# Reading a minibinder interface on a Nitrosomonas methyltransferase domain protein

Our target is a methyltransferase type 12 domain-containing protein from Nitrosomonas, or possibly one domain of it: MSLHLALLMRGGDPHCILDFGAGNGELCKLIALQFCYEPTPSLMAEAKENLADLPQISFCSDLEKISDGSVELIFCLEVFEHLPEKETKDALGQFDRLLTDNGNAVIGVPVEIGIPALYKGIFRMSRRFNTFDASIKNVLLAALSFPPKDRPVSEITPGFAFHHEHMGFDYRKLQALLHAQFGLQQVTTSPFSIFGPWLNPEVNFLIQKANPAVNADAAR

We start from this 85-residue minibinder: MSRRERRLRRQRERFIRYMRVEILEDLEYRRARDHDHDHDHEHIARPRPERRSVQIEGAEEAIRQMIEQGGPNTPLGRVYEQMQR

Backbone model:
């Protein structure tokens, strides 16, 4: 069930794997990772506690400490739905910098438009009616695939903007950026492999570093 | 139980866990708000561990399909093919 099987069988050739936005380190417990990137101090502290018995893992809050072209696989789960457009493009620039020429990234995000927006919205309205993510207007807009654009923004640090709620996220915009900048290998959904994003609550992208790069002015 | 029936059962179980996480996430969000006067630090959206587990399973499915199709050109595909021999 876990990716640990591939990594445990030999202890063979090292593969540099990065968990981008590691949170409390749950993925790192399941996979032998080299880097856990988490900029949020409280989450980083929790991850270090959770992974105390795995001393080989490097924790970082600054991606510049990771060498260009050194990462073979990036996991980026439940991150991009929280990033405004600038921060999204910055993160994709870091993926392009960090990945080896044959490297891959696995990106997972929620589906917050269409039928999933409707059933998620009904659950949210039953619990917290009339908040931004649980208003009749916003749920109907998202269900019709016109998600609200006036998403609440907070700042973790000055100049670092975040969307703390999923409402308003449109995976189609992320998919277009990935297609333009990377080799988009697969689009899958979970938990069902069928039905696509029309019925599934989550969509996943498997990308490879594109060649040639769409933007050749990457700061190295 | 057939292979198709086992796969469908696993998919259904993952969906149920996802919807359960949606319910618990609502409770966690409200509890954090009610207990903490510093809402900006506590309301920074972070995924619950259960939601991250469901997301990881979806990514694993995508990678498994790549391993089955792709052969040696991916880091995990290369390792997996060697182990299959």
């Amino acid at each position: 069930m876990s990716l640990h099987l591939a990594l445990l069988m030999r202890g063979g050739d090292p593969h540099c794997i990065l968990d981008f936005g590691a949170g409390n380190g749950e993925l790192c417990k399941l996979i032998a990772l080299q880097f856990c990137y988490e900029p949020t101090p409280s989450l980083m502290a929790e991850a270090k506690e959770n992974l105390a018995d795995l001393p080989q893992i490097s924790f970082c809050s600054d991606l510049e400490k990771i060498s260009d072209g050194s990462v073979e696989l990036i996991f980026c789960l439940e991150v991009f739905e929280h990033l405004p457009e600038k921060e999204t493009k910055d993160a994709l620039g870091q993926f392009d910098r960090l990945l080896t020429d044959n490297g891959n990234a696995v990106i997972g995000v929620p589906v917050e438009i269409g039928i999933p927006a409707l059933y998620k919205g009904i659950f949210r309205m039953s619990r917290r009616f009339n908040t931004f993510d649980a208003s009749i207007k916003n749920v109907l807009l998202a269900a019709l695939s016109f998600p609200p654009k006036d998403r609440p923004v907070s700042e973790i640090t000055p100049g670092f903007a975040f969307h703390h709620e999923h409402m308003g996220f449109d995976y189609r915009k992320l998919q277009a950026l990935l297609h333009a900048q990377f080799g988009l290998q697969q689009v899958t959904t979970s938990p069902f492999s069928i039905f696509g994003p029309w019925l599934n609550p989550e969509v996943n992208f498997l990308i490879q570093k594109a060649n040639p790069a769409v933007n050749a002015d990457a700061a190295r | 139980m057939s292979r198709r029936e086992r796969r469908l059962r696993r998919q259904r179980e993952r969906f149920i866990r996802y919807m359960r996480v949606e319910i618990l996430e609502d409770l966690e969000y409200r509890r954090a708000r009610d207990h903490d006067h510093d809402h900006d630090h506590e309301h920074i959206a972070r995924p619950r561990p259960e939601r991250r587990s469901v997301q990881i399973e979806g990514a694993e499915e995508a990678i498994r399909q790549m391993i089955e199709q792709g052969g040696p050109n991916t880091p995990l595909g290369r390792v997996y093919e060697q182990m299959q021999r």

The structures and outcomes we discuss are all computed, and none is measured.

Let's walk around the site. The binder's first helix runs past target P191, F192 and P201 toward F123, R127 and R128. Its second lies across a largely hydrophobic surface that includes target L27, F75, L77, V106 and L206. Its third sits near target H15 and L73. Each candidate mutates the incumbent, our best design so far, and is compared with it.

## 1. F15I and E22Y

We begin with F15I and E22Y, which together rank lower. In the incumbent, binder F15 nestles among target Y119, P191, F192 and P201, while E22 only grazes target R124. The candidate cannot be placed reliably. Isoleucine may fill that ring-lined patch poorly, but we cannot separate the two mutations. We keep the starting design.

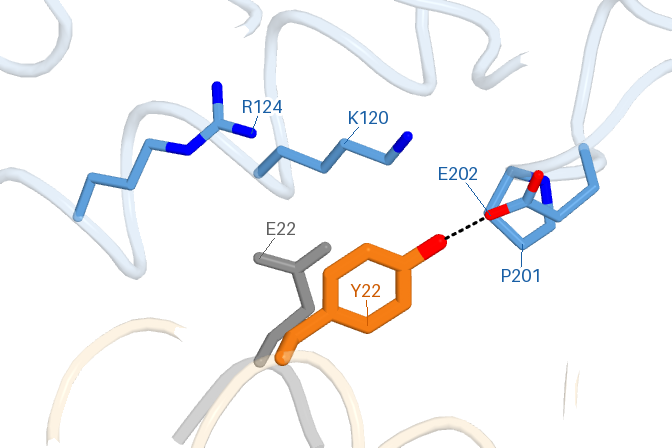
E22Y near target K120, R124, P201 and E202, with the old side chain gray, the new one orange and target residues blue. These views use one predicted model apiece and draw its polar contacts as dashes; the description keeps to bonds found in a majority of the models.

## 2. A45R

With A45R, predicted binding is unchanged. This loop alanine just brushes target H164, and arginine finds no lasting partner. Binder P75 picks up target N104 elsewhere, without evident benefit. A charge with nothing to pair with seems to add little, and the incumbent stays.

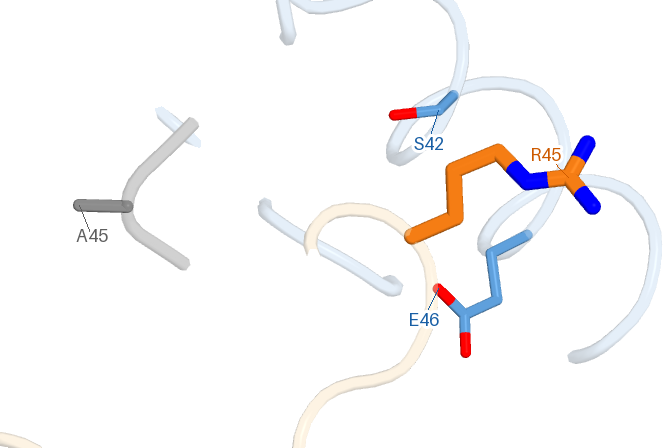
A45R near target S42 and E46, with the old binder laid onto the new pose.

## 3. Q69S

Q69S ranks about level with the incumbent. In helix 2, serine turns a faint contact with target Q186 into a hydrogen bond. The binder also moves: its R30 gains a salt bridge to target D133, while its Y29 leaves target R128. The gains and losses may cancel, so we leave this mutation behind.

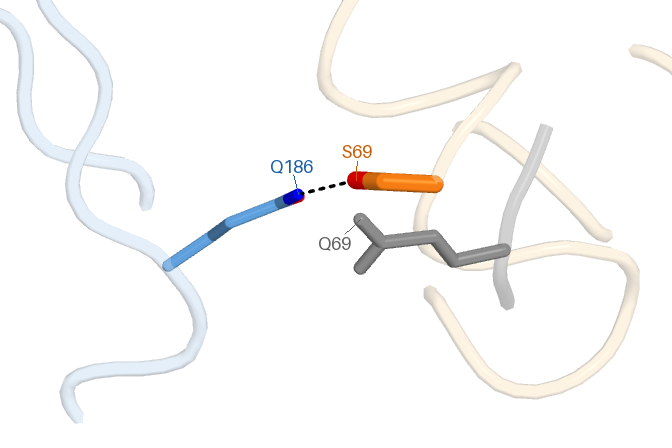
Q69S beside target Q186, with the old binder laid onto the new pose.

## 4. R14Q and E60A

Combining R14Q with E60A leaves predicted binding much as it was. Binder R14 hydrogen-bonds to the backbone of target P191; glutamine keeps the contact but loses the bond. E60 skims the target's N-terminus, and alanine has no stable partner. The binder resettles, apparently tolerating both losses, and we take neither mutation.

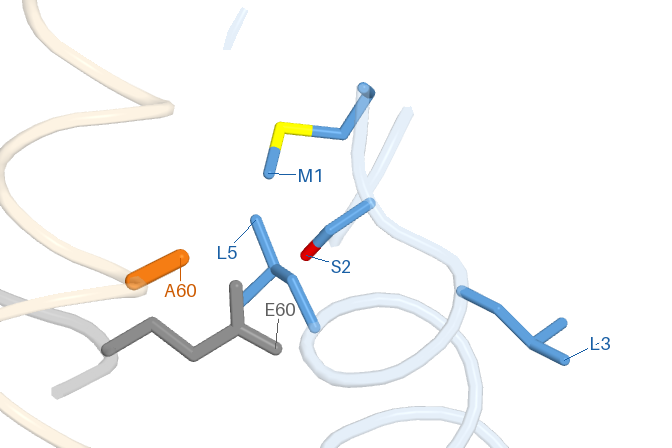
E60A near target M1, S2, L3 and L5.

## 5. L27Q and Y29F

L27Q with Y29F is predicted to bind about equally well. Binder position 27 stays at the fringe of target R127, while phenylalanine gives up the tyrosine's contact with target R128. As the binder adjusts, its I23 meets target R127. The Y29 contact looks dispensable, and our incumbent holds.

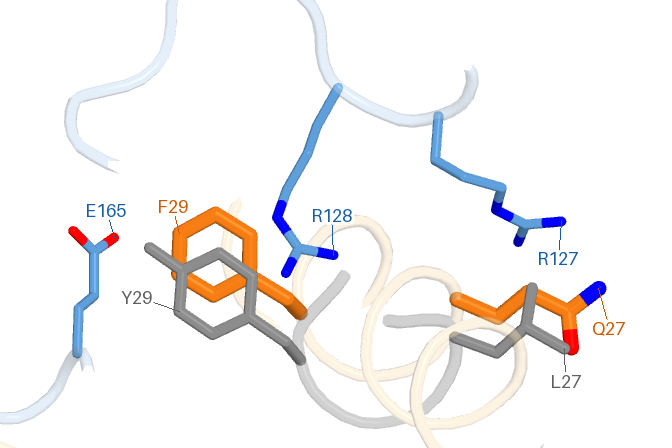
Y29F and L27Q near target R127, R128 and E165.

## 6. A62P

A62P ranks higher. Both alanine and proline rest against target T188, so the new contacts appear elsewhere: binder R52 with target E78, L76 with target M9, and M83 with target L8. Proline usually disturbs a helix, but here its constrained backbone may seat helix 2 and the following helix more favorably. This candidate becomes the incumbent.

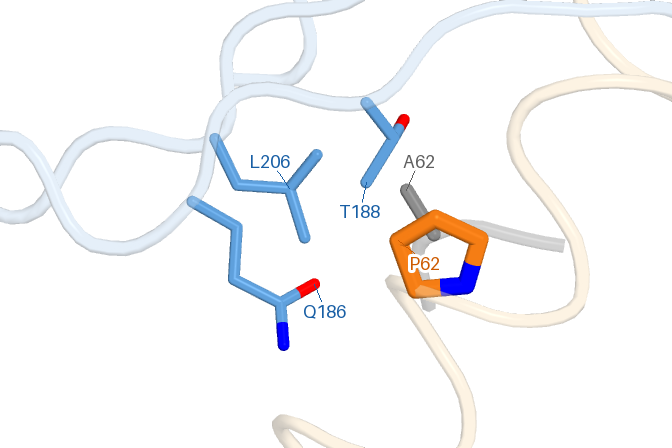
A62P with target Q186, T188 and L206.

## 7. S53Q

For S53Q, predicted binding is reduced. The helix 2 serine lightly touches target L30, and the longer glutamine keeps no regular contact. Farther away, binder L76 loses target M9. These small changes do not clearly explain the result. We retain S53.

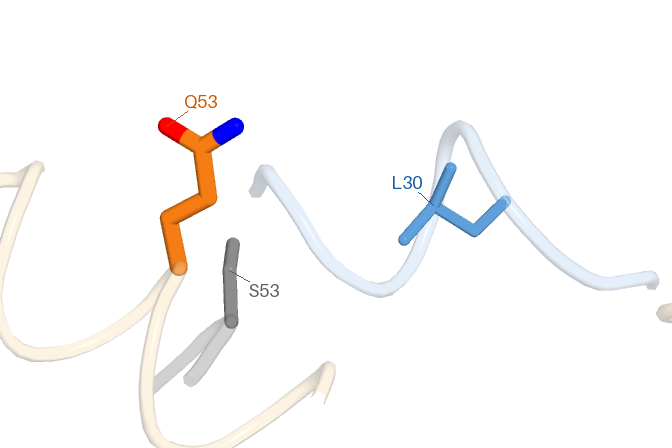
S53Q beside target L30.

## 8. E57I

E57I is predicted to bind worse. Binder E57 has no persistent target partner, yet with isoleucine there the complex becomes uncertain. The contacts give us no explanation, although a β-branched residue might suit helix 2 less well. Glutamate stays.

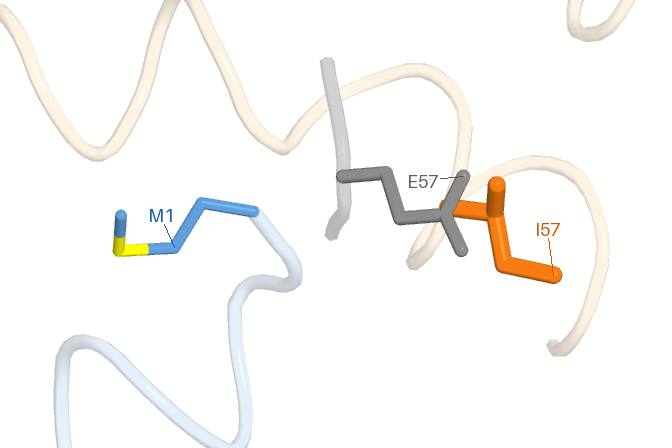
E57I near target M1.

## 9. R7L and D26Q

R7L together with D26Q ranks far lower. Binder R7 sits away from the interface, but D26 lies against target F123 and R127 and forms salt bridges with target R127 and R128. The candidate has no dependable binding geometry. Removing the acid from that basic patch is the likelier cause, though R7L may contribute. Both are dropped.

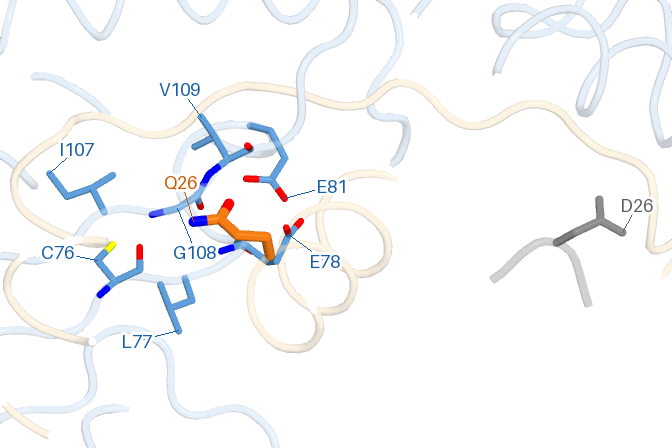
D26Q with target C76, L77, E78, E81 and I107–V109, with the variant laid onto the earlier design's pose.

## 10. Q55M

Predicted binding falls with Q55M. Binder Q55 fits against target L77, G108 and E202, and hydrogen-bonds to target N204 and the backbone of V203. With methionine, the binder's placement is unresolved. It has similar reach but lacks the amide, which suggests that polar bonding matters here. We keep glutamine.

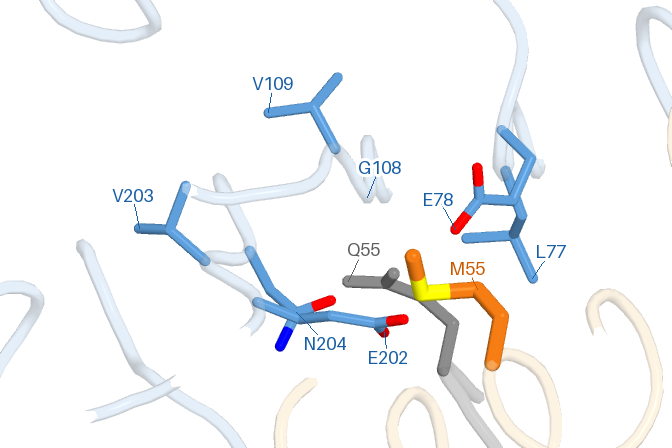
Q55M among target L77, E78, G108, V109 and E202–N204.

## 11. R30K

R30K ranks lower. Binder R30 leans on target R127 and hydrogen-bonds to its backbone, despite their like charges. Lysine holds no contact, the binder moves, and its D26 loses target F123. Perhaps arginine's broad, flat end offers something a slender lysine cannot. The incumbent still carries only A62P.

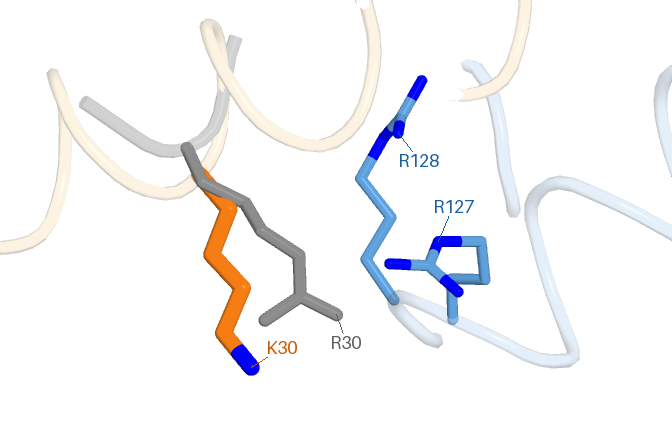
R30K beside target R127 and R128.

## 12. Q11P and E22S

The pair Q11P and E22S is predicted to bind worse. In the incumbent, binder Q11 covers target P191 and F192 and hydrogen-bonds to target S193, while E22 now touches target F123. The candidate yields no trustworthy arrangement. Proline removes the amide and may distort helix 1, and serine shortens the other side chain. Either could be responsible, and neither goes forward.

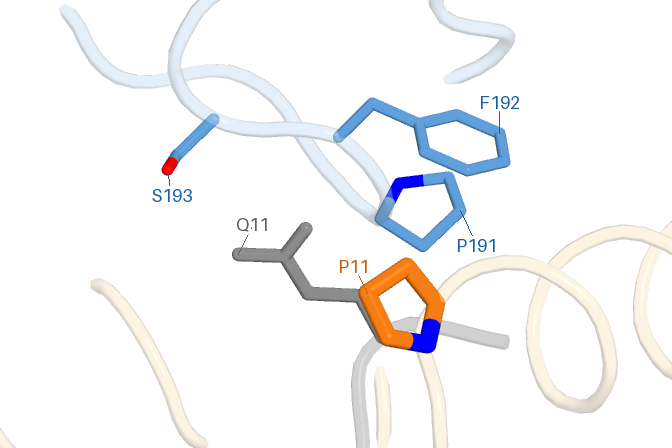
Q11P with target P191, F192 and S193.

## 13. E60L and Q69V

With E60L and Q69V, predicted binding is greatly improved. Binder E60 lies against target M1, whereas leucine reaches target F75. Valine gives up the glutamine's slight contact with target Q186. The binder repositions, its Y18 bonding to target E202 and its M19 meeting target F123, while its R51 leaves target E78.

Leucine against an aromatic ring is an attractive explanation. It also fits the unchanged ranking when the shorter alanine occupied position 60. Still, no candidate isolates E60L, so the credit is shared. Both mutations enter the incumbent.

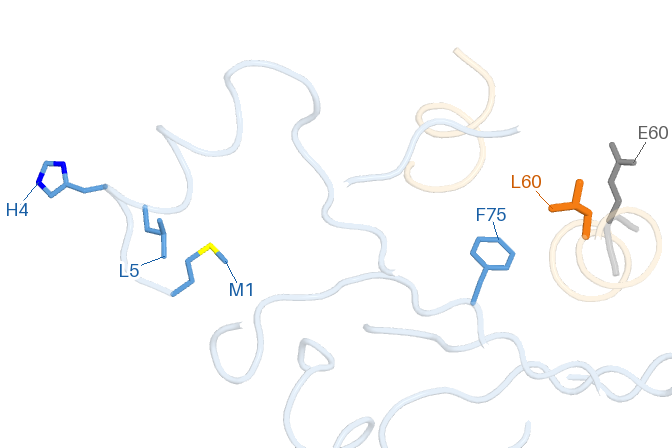
E60L with target M1, H4, L5 and F75.

## 14. G70V

G70V ranks lower. Binder G70, at the end of helix 2, has no regular target contact; valine skims target N104, Q185 and L206. In the altered pose, binder L60 loses target F75, A59 loses target L77, and the G58 backbone loses its bond to target N204. Glycine's small size or flexibility may let this helix seat properly, and we keep it.

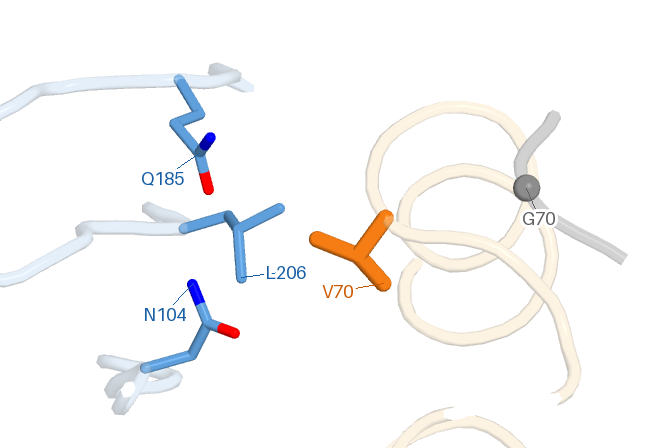
G70V near target N104, Q185 and L206, with the old binder laid onto the new pose.

## 15. Y18E and M83W

Y18E plus M83W is predicted to bind far worse. Binder Y18 lies along target K120, P201 and E202, hydrogen-bonding to the last. M83 tucks among target I17, I31 and F75, with its backbone bonded to that of target A32. No convincing complex emerges for the candidate. Glutamate could repel target E202, and tryptophan could overfill the methionine's niche; we cannot tell which dominates. We discard both.

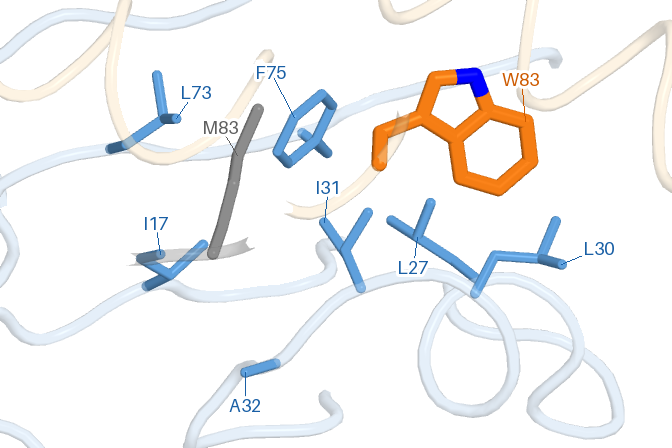
M83W with target I17, L27, L30, I31, A32, L73 and F75, with the variant laid onto the earlier design's pose.

## 16. Q82L

Q82L reduces predicted binding. In helix 3, binder Q82 rests on target D13 and H15 and hydrogen-bonds to the H15 backbone. Leucine makes no lasting contact, and as the binder moves, its M83 loses the backbone bond to target A32. This polar loop seems to favor a hydrogen-bonding partner, so Q82 remains.

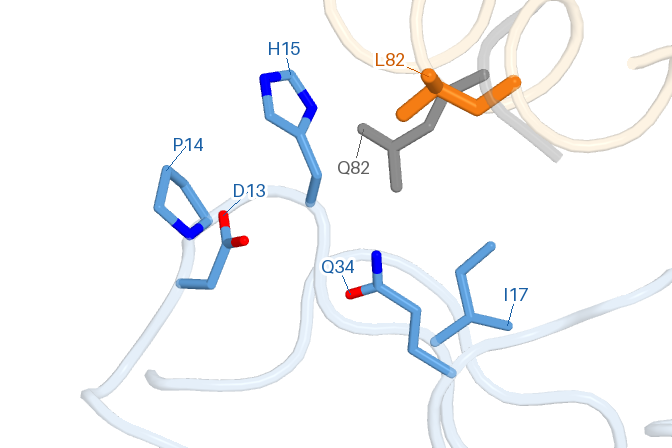
Q82L near target D13, P14, H15, I17 and Q34.

## 17. Q65D and Q82I

Q65D with Q82I ranks far lower. Binder Q65 only brushes target Q186 and T188, while Q82 makes the contacts we just saw. The prediction cannot settle on a complex. Isoleucine, like leucine, lacks the amide, but aspartate in helix 2 may also account for some of the drop. The incumbent is unchanged.

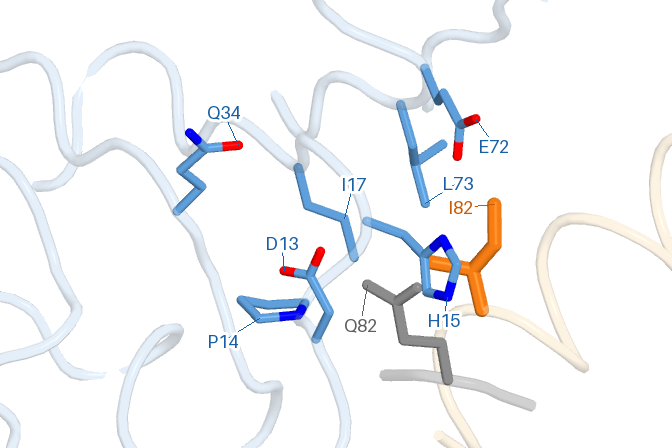
Q82I near target D13, P14, H15, I17, Q34, E72 and L73.

## 18. R30W and E61D

R30W with E61D is predicted to bind better. Binder R30 by now only grazes target R128, whereas tryptophan lies against target R128 and T131. Aspartate loosens the contact that E61 makes with target T188. Elsewhere, binder P62 gains target L206 and the P47 backbone bonds to target N24, while binder Y18 loses its bond to target E202.

An indole beside an arginine is favorable chemistry, and with the lysine result it suggests that position 30 benefits from a broad, flat group. E61D could also contribute, and we carry both forward.

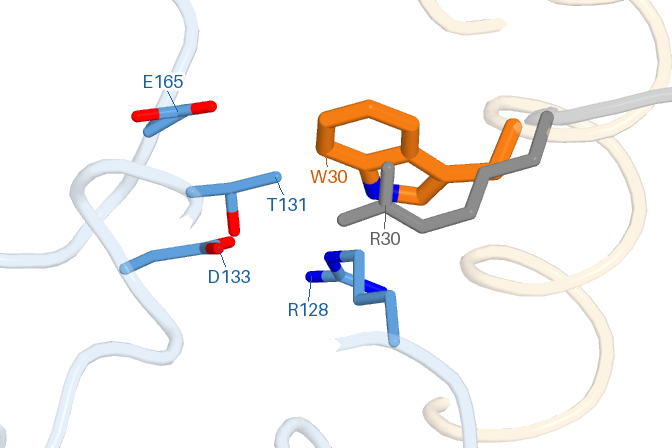
R30W with target R128, T131, D133 and E165.

## The resulting design

Our best design combines R30W, E60L, E61D, A62P and Q69V. It ranks far higher than the start, and its interface is predicted with confidence.

Here is its sequence: MSRRERRLRRQRERFIRYMRVEILEDLEYWRARDHDHDHDHEHIARPRPERRSVQIEGALDPIRQMIEVGGPNTPLGRVYEQMQR

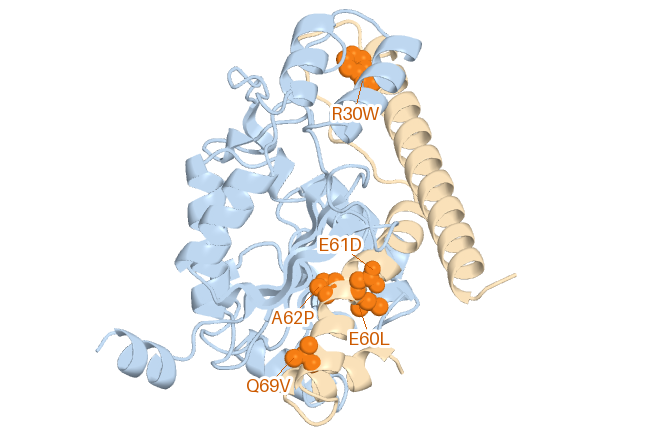
The whole final complex, with the target pale blue, the binder pale orange and side chains that differ from the start as orange spheres.

So what does this target want? Along helix 1, the predictions favor aromatic F15 and Y18 near target P191, F192 and P201, with polar Q11 bonding to target S193. They also favor acidic D26 facing target R127 and R128, and a broad side chain at binder position 30. Most of this evidence comes from paired mutations, so individual assignments remain tentative.

In helix 2, they favor hydrophobic L60 and I63 against target F75, and proline at binder position 62 beside target T188 and L206. Binder Q55 is preferred over methionine, although it has no clear contact in the final model. In helix 3, they favor the Q82 amide at target H15 and flexible, nonpolar M83 among target I17, I31, L73 and F75.

The predictions argue against swapping those glutamines for hydrophobic residues, putting lysine at binder position 30, and probably neutralizing D26. They also caution us about binder S53, E57 and G70: each makes little or no contact, yet replacing it lowers predicted binding.